# A nanobody against a cyanovirin-N domain

A phenylalanine lies at the centre of this site, beside a tryptophan on the target's strands. The target is a cyanovirin-N domain-containing protein from Cordycipitaceae, and the binder is a nanobody. All structures and outcomes here are computed, not measured.

Target sequence: MHFTTHLLAALAASAGAVSASAQCSNFLGSCSGMELRFLGDNGGEPWLHANGGCGDNNGGKSYGFFDLNSKFTNHNGNLAQSDEGGFGHSCRNIRYENGVLTAECGDNNGGTPTTSINLNEYICNINGQLECF

Starting nanobody: QVQLQESGGGSVQAGGSLTLSCAASGYTPSIKNMGWFRQAPGKENEGVAAILLKYGFTTYADSVKGRFTISRDNAKDTVYLRMNSLKPEDTAIYYCASVTYDPRTGRNYRYWGQGTQVTVSS

Structure prediction before any mutation:
Amino acid sequence: MHFTTHLLAALAASAGAVSASAQCSNFLGSCSGMELRFLGDNGGEPWLHANGGCGDNNGGKSYGFFDLNSKFTNHNGNLAQSDEGGFGHSCRNIRYENGVLTAECGDNNGGTPTTSINLNEYICNINGQLECF
Amino acid sequence: QVQLQESGGGSVQAGGSLTLSCAASGYTPSIKNMGWFRQAPGKENEGVAAILLKYGFTTYADSVKGRFTISRDNAKDTVYLRMNSLKPEDTAIYYCASVTYDPRTGRNYRYWGQGTQVTVSS
């Protein structure tokens, strides 16, 4: 059946591509020289940068950039992954070490508890690009 | 949808200079970064320089730091690689690449140019 074969090929390609890269984790397995950068005005926005590069599908390396403020939020003094983003707006002393993002984030009680999140559980390398999905 | 065209390659003696250009065309409203890669004969493709277009932040391979400069012309969607103090080991095909956001899929995609040859003779 031409229609069935076409549908299966299209679905398999889409499912295969999504499945092969669906687990968005473990960027540390193929990226190096990871550093936190603050870019732009007013103290800057927090970005993750792979200064040593991320491996690509051709055996080479690419320099990855990732906007942490686009995918991580402050939920009542706790860092969490969310497409709402915006954690940099209510957190201070933002720092990175060995895959772990740490900051003091405002809570609903006027405090700023220290909180951490393991970015290696949420960020992956897709063909030399840092992604979170 | 995005097309990248390199130019400016050629032959030069060691110690010389060249400037490569990469013009982006097609619909380009979501290009996030652009960069240069190179592949020498018998070697793997390697990143040379990249620029994050929103902030103008640049990064370079250690082998080219202090000799190469990446820059942009926002009016033309063009990036440049100024290569000074060229060495024979800089001989390679140089590729322009972009990362472009596609709002239909919510994902980023990398696009490549066809490459331009740089040959540095002793």
């Amino acid at each position: 059946m031409h229609f069935t074969t076409h549908l299966l090929a299209a679905l398999a390609a889409s499912a295969g591509a999504v499945s092969a890269s669906a687990q968005c984790s473990n960027f540390l397995g193929s990226c190096s020289g990871m550093e936190l950068r603050f870019l732009g005005d007013n103290g800057g926005e927090p970005w993750l940068h792979a200064n040593g590069g991320c491996g690509d599908n051709n055996g080479g390396k690419s320099y990855g950039f990732f906007d942490l403020n686009s995918k991580f939020t402050n939920h009542n003094g706790n860092l969490a992954q969310s497409d709402e983003g915006g954690f940099g707006h209510s957190c201070r002393n933002i720092r990175y070490e060995n895959g772990v993002l740490t900051a003091e984030c405002g809570d609903n009680n006027g405090g700023t508890p220290t909180t951490s999140i393991n970015l290696n559980e949420y960020i992956c390398n897709i063909n030399g690009q840092l992604e979170c999905f | 949808q995005v097309q990248l065209q390199e130019s400016g390659g050629g032959s030069v003696q060691a110690g010389g200079s060249l400037t490569l250009s990469c013009a982006a065309s097609g619909y380009t409203p979501s290009i996030k970064n652009m960069g240069w890669f190179r592949q020498a004969p018998g070697k793997e493709n390697e990143g040379v320089a990249a620029i994050l277009l929103k902030y103008g932040f640049t990064t370079y391979a250690d082998s080219v730091k202090g000799r190469f400069t990446i820059s942009r012309d926002n009016a033309k969607d063009t990036v440049y690689l100024r290569m000074n103090s060229l060495k024979p080991e800089d001989t390679a095909i140089y590729y322009c690449a972009s990362v472009t956001y596609d709002p239909r899929t919510g994902r980023n995609y990398r696009y490549w140019g066809q490459g331009t040859q740089v040959t540095v003779s002793s």

Numbering runs sequentially along each chain, without an antibody scheme. Initially, the binder's CDR2 covers the target's Leu39, Trp47 and Phe65, its framework meets the stretch from Gly59 to Tyr63, and its CDR3 reaches Gln129, Glu131 and Phe133. Every substitution is in the binder, and each candidate is compared with the parent, the best design so far.

## Around the target's Phe65

Are N33Y, Y55F and Y109E together likely to strengthen binding? No, they are predicted to weaken it. The binder's Tyr33 keeps the old contact with the target's Phe65 and adds a hydrogen bond to its Gln129. Phe55 covers the target's Leu39, Gly40 and Trp47 as tyrosine did, while Glu109 gives up a faint touch on its Gln129. These contacts do not explain the decline, and the parent stays.

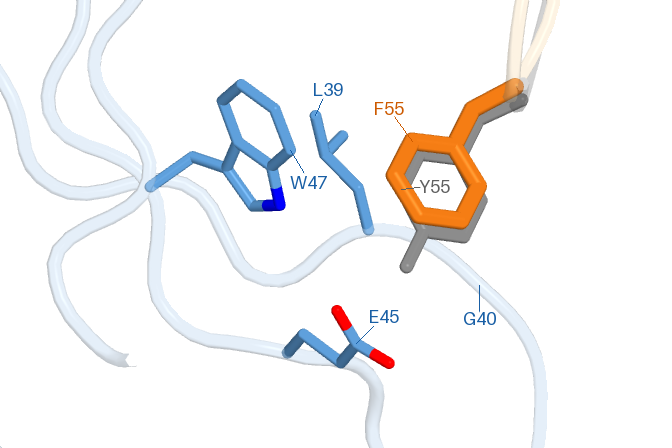
Y55F beside the target's Leu39, Gly40 and Trp47, with the old side chain gray, the new one orange and target residues blue. Throughout, dashed lines are the polar contacts of just the one model drawn; the text follows the consensus of the predictions, so the two can differ.

Assuming the N33Q variant were built, would it beat the parent? Most likely, yes, according to the prediction. In CDR1, Gln33 still lies against the target's Phe65 and now hydrogen-bonds to the backbone of its Tyr63, which the binder's Ala61 also comes to rest on. Glutamine is one methylene longer than asparagine, which plausibly brings its amide within reach. N33Q is carried forward.

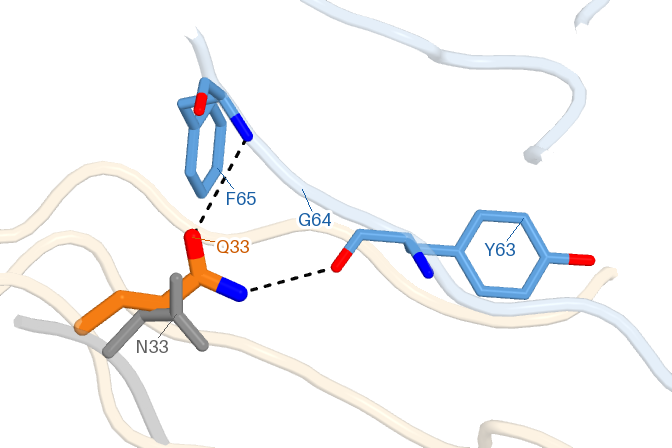
N33Q beside the target's Tyr63, Gly64 and Phe65.

## CDR3 and the target's Gln129

Hypothetically, would Q33H, V99E and R110L make binding worse or better? Much worse, the model predicts. They replace the binder's newly bonded glutamine and its Val99 and Arg110, both of which lean on the target's Gln129. No reliable complex emerges, so the loss cannot be assigned to any one substitution.

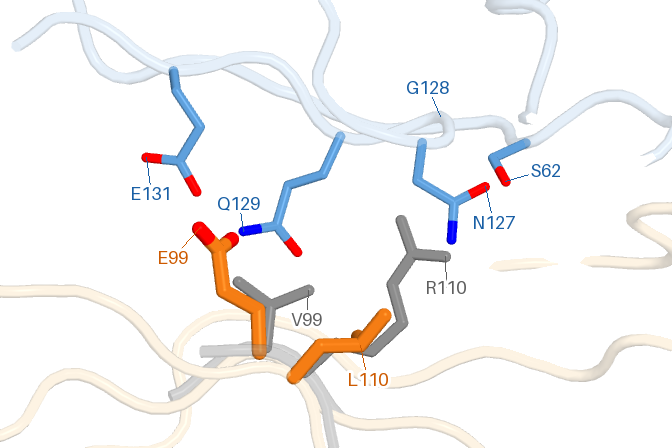
R110L and V99E, overlaid on the parent's pose, near the target's Ser62, Gln129 and Glu131.

If R110N were made, would binding suffer? Yes, it is expected to suffer greatly. The binder's Asn110 trades arginine's contact with the target's Gln129 for a hydrogen bond to the backbone of its Asn127, and the binder's Ala61 leaves the target's Tyr63. Arginine's length or charge probably matters more than that new bond.

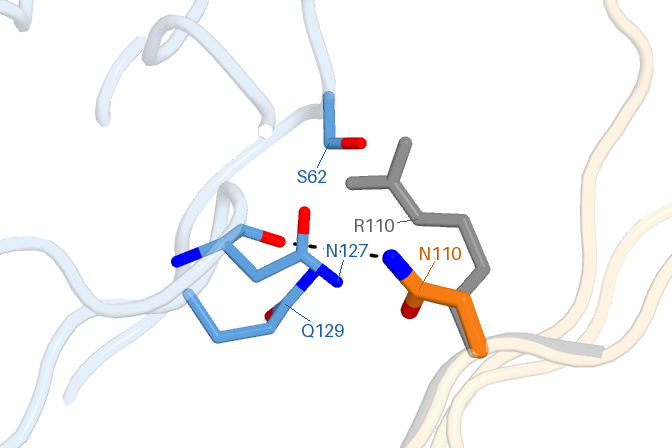
R110N near the target's Ser62, Asn127 and Gln129, with the parent overlaid on the new pose.

With A50H, L52P and N108D, does the binder become less sticky? Yes, far less in the prediction. In the parent, Leu52 sits against the target's Trp47 and Phe65, while Ala50 grazes its Tyr63 and Asn108 its Gln129 and Glu131. The candidate's placement is uncertain. Proline could distort CDR2, and aspartate could repel the target's Glu131, but neither effect is isolated.

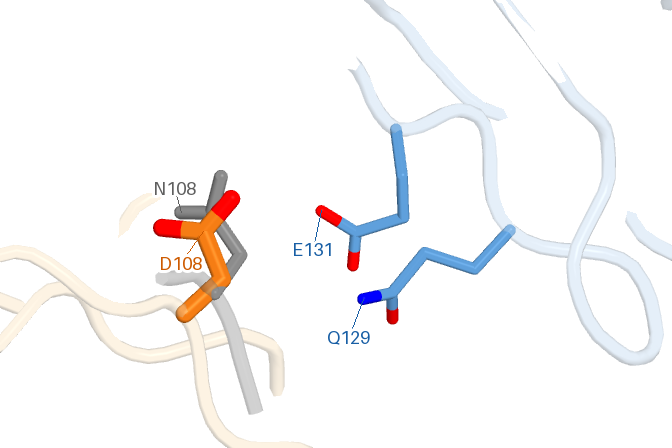
N108D, overlaid on the parent's pose, beside the target's Gln129 and Glu131.

True or false: V99F changes binding very little? False; predicted binding deteriorates. The binder's Phe99 meets the target's Gln129 just as valine does, but the nanobody shifts on the target. The larger ring may not fit without displacing the rest of the interface.

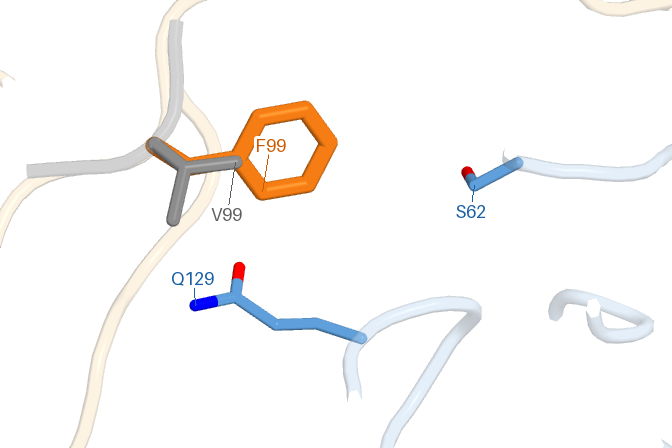
V99F near the target's Ser62 and Gln129, with the parent overlaid on the new pose.

## The hydrophobic patch and the surrounding loops

Is L52F likely to strengthen binding? No, it is predicted to weaken it sharply. The binder's Leu52 nestles against the target's Trp47 and Phe65, and with phenylalanine the model finds no convincing arrangement. Both side chains are hydrophobic, so the ring's size or shape is the likelier problem.

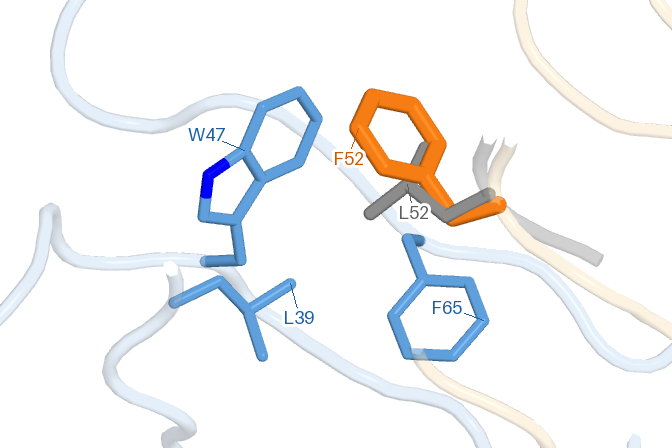
L52F beside the target's Leu39, Trp47 and Phe65.

Would a candidate with S30G, D102S and R104S beat the parent? Most likely, yes; computed binding improves. None of these CDR1 and CDR3 positions holds a lasting target contact, before or after. Elsewhere, the binder's Lys32 gains a hydrogen bond to the backbone of the target's Phe65, and Asn108 settles against the target's Gln129 and Glu131. The loops may sit more favorably, though no single substitution can take the credit. All three are carried forward.

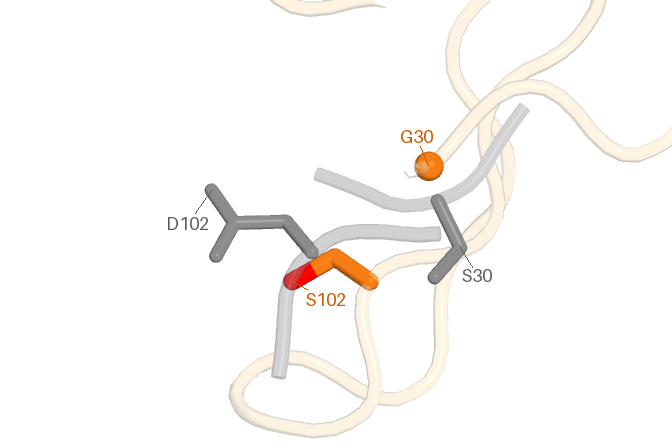
S30G and D102S, with no target residue close enough to be drawn.

Would L52F, F57I and R110S make binding worse or better? Far worse, by prediction, with no dependable docking. Besides the binder's Leu52, they replace Phe57, which spans the target's Arg37, Leu39, His49 and Phe65, and Arg110, now hydrogen-bonded to the target's Gln129. L52F already fares badly alone, so this says little about the other two.

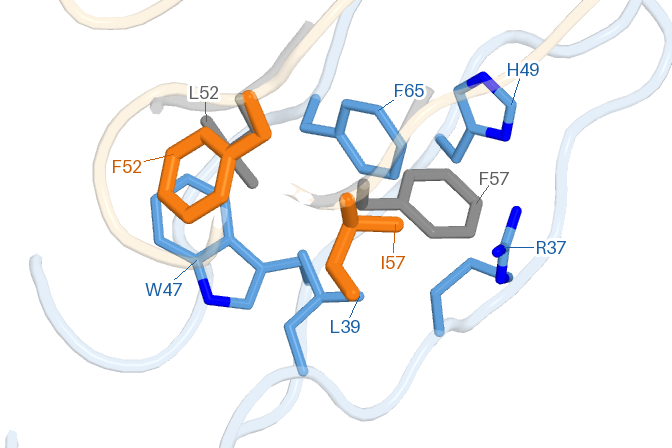
F57I and L52F among the target's Arg37, Leu39, Trp47, His49 and Phe65.

If Y55M, F57W and V99T were made, would binding suffer? Yes, the computed loss is large. The binder's Tyr55 ring, over the target's Leu39, Gly40 and Trp47, becomes a flexible chain. Its Phe57 grows bulkier, and its Val99, beside the target's Gln129, turns polar. The complex is too uncertain to show which change matters.

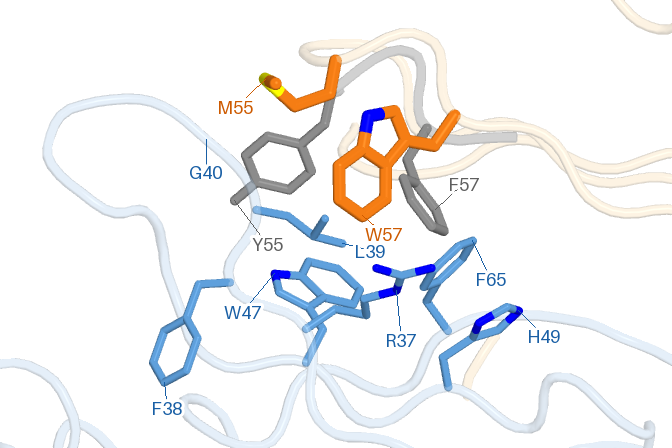
F57W and Y55M near the target's Arg37, Leu39, Trp47, His49 and Phe65.

## Backbone contacts and CDR2

With Q33T, V99H and Y109N, does the binder become less sticky? Yes, it is modelled as much less so. Thr33 still touches the target's Phe65 but, perhaps being too short, loses the bond to its Tyr63 backbone. His99 keeps contact with the target's Gln129, while Asn109 loses tyrosine's faint touch there. The binder's Lys32 and Gly106 also lose hydrogen bonds to the target's Phe65 and Lys71 respectively, and its Arg107 loses a salt bridge to the target's Glu131. The disruption seems to spread beyond the substituted positions.

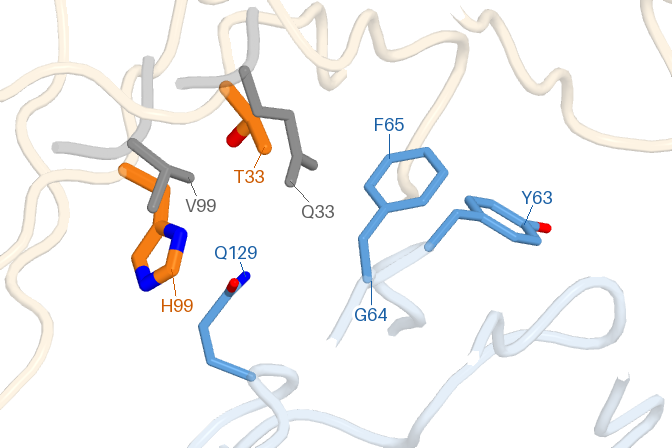
Q33T and V99H beside the target's Tyr63, Gly64, Phe65 and Gln129.

True or false: I51Y, Y55V and F57R change binding very little? False; predicted binding deteriorates severely, and no trustworthy complex forms. The binder's Ile51 only brushes the target's Phe65, but Tyr55 and Phe57 cover much of the hydrophobic patch. Losing both rings and placing a positive charge near the target's Arg37 could each contribute.

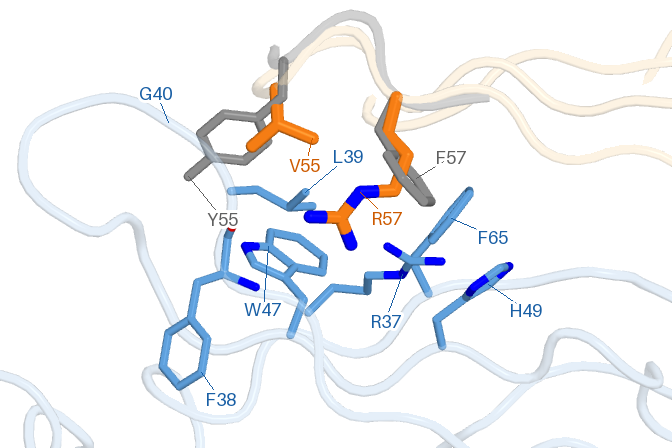
F57R and Y55V, overlaid on the parent's pose, near the target's Arg37, Leu39, Trp47 and Phe65.

Is T58P likely to strengthen binding? Yes, the prediction improves. The binder's Thr58 has no stable target contact, and Pro58 only skims the target's Phe65, but the binder's Lys32 now lies against the target's Trp47. Proline restricts the backbone and may steady CDR2 between the contacting Phe57 and Thr59. T58P is carried forward.

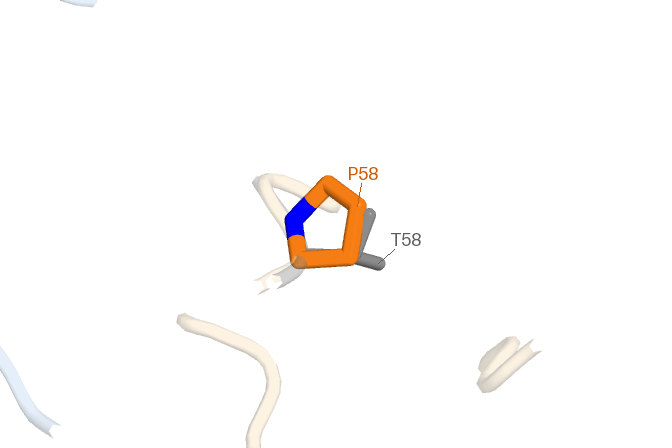
T58P, with no target residue close enough to be drawn.

Would a Y55A variant beat the parent? Probably not; it is predicted to fall far short. The binder's Ala55 retains the target's Leu39 but loses its Gly40 and Trp47. In CDR1, Lys32 loses the target's Trp47 and Phe65 backbone, and Gln33 its bond to the target's Tyr63 backbone. The tyrosine therefore seems to help seat the neighboring loop too.

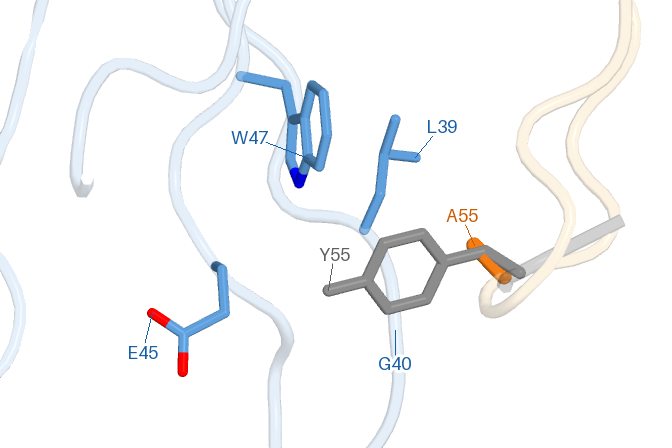
Y55A beside the target's Leu39, Gly40 and Trp47.

Would L52G make binding worse or better? Much worse in the model, which cannot place the nanobody with confidence. Glycine removes the side chain that meets the target's Trp47 and Phe65 and loosens the backbone. Taken with the phenylalanine and proline candidates, this suggests a space closely suited to leucine.

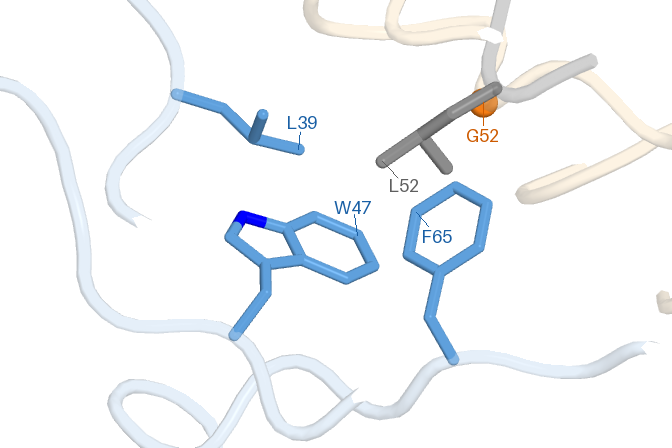
L52G beside the target's Leu39, Trp47 and Phe65.

## The whole interface

The best design carries S30G, N33Q, T58P, D102S and R104S. Its modelled interface is confident, and it is predicted to bind far better than the starting nanobody.

Final sequence: QVQLQESGGGSVQAGGSLTLSCAASGYTPGIKQMGWFRQAPGKENEGVAAILLKYGFPTYADSVKGRFTISRDNAKDTVYLRMNSLKPEDTAIYYCASVTYSPSTGRNYRYWGQGTQVTVSS

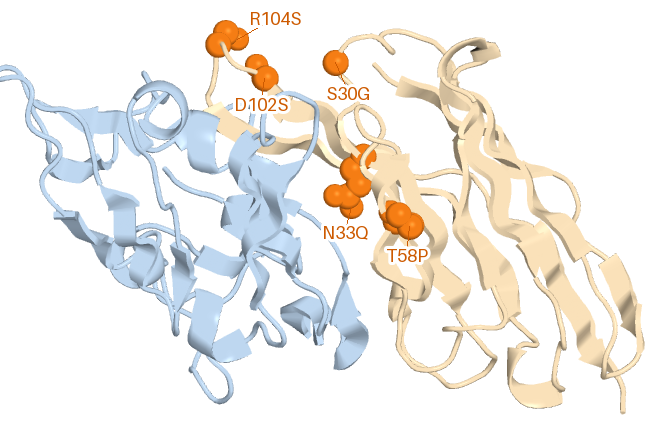
The final complex, with the target pale blue, the binder pale orange and side chains that differ from the start as orange spheres.

The predictions favor closely fitted hydrophobic side chains over the target's Leu39, Trp47 and Phe65: the binder's Leu52, Tyr55 and Phe57, although Phe57 is never changed alone. Beside them, they favor polar groups that reach the target's backbone, with Gln33 bonding to the target's Tyr63 and Phe65, and Lys32 to its Phe65. The binder's Thr59 bonds to the target's His49 and Asn51, and Pro58 may steady that segment.

In CDR3, the favored design keeps a compact Val99 and a long Arg110 that bonds to the target's Ser62 and Gln129. The binder's Arg107 supplies a positive charge for the target's Glu131, and Asn108 bonds to its Gln129 and Glu131.

The predictions argue against enlarging or removing the binder's Leu52 side chain, stripping the ring from Tyr55, adding bulk at Val99 or shortening Arg110. They favor leaving those contacts intact while adjusting the reach of a polar neighbor or the loop positions just outside the interface.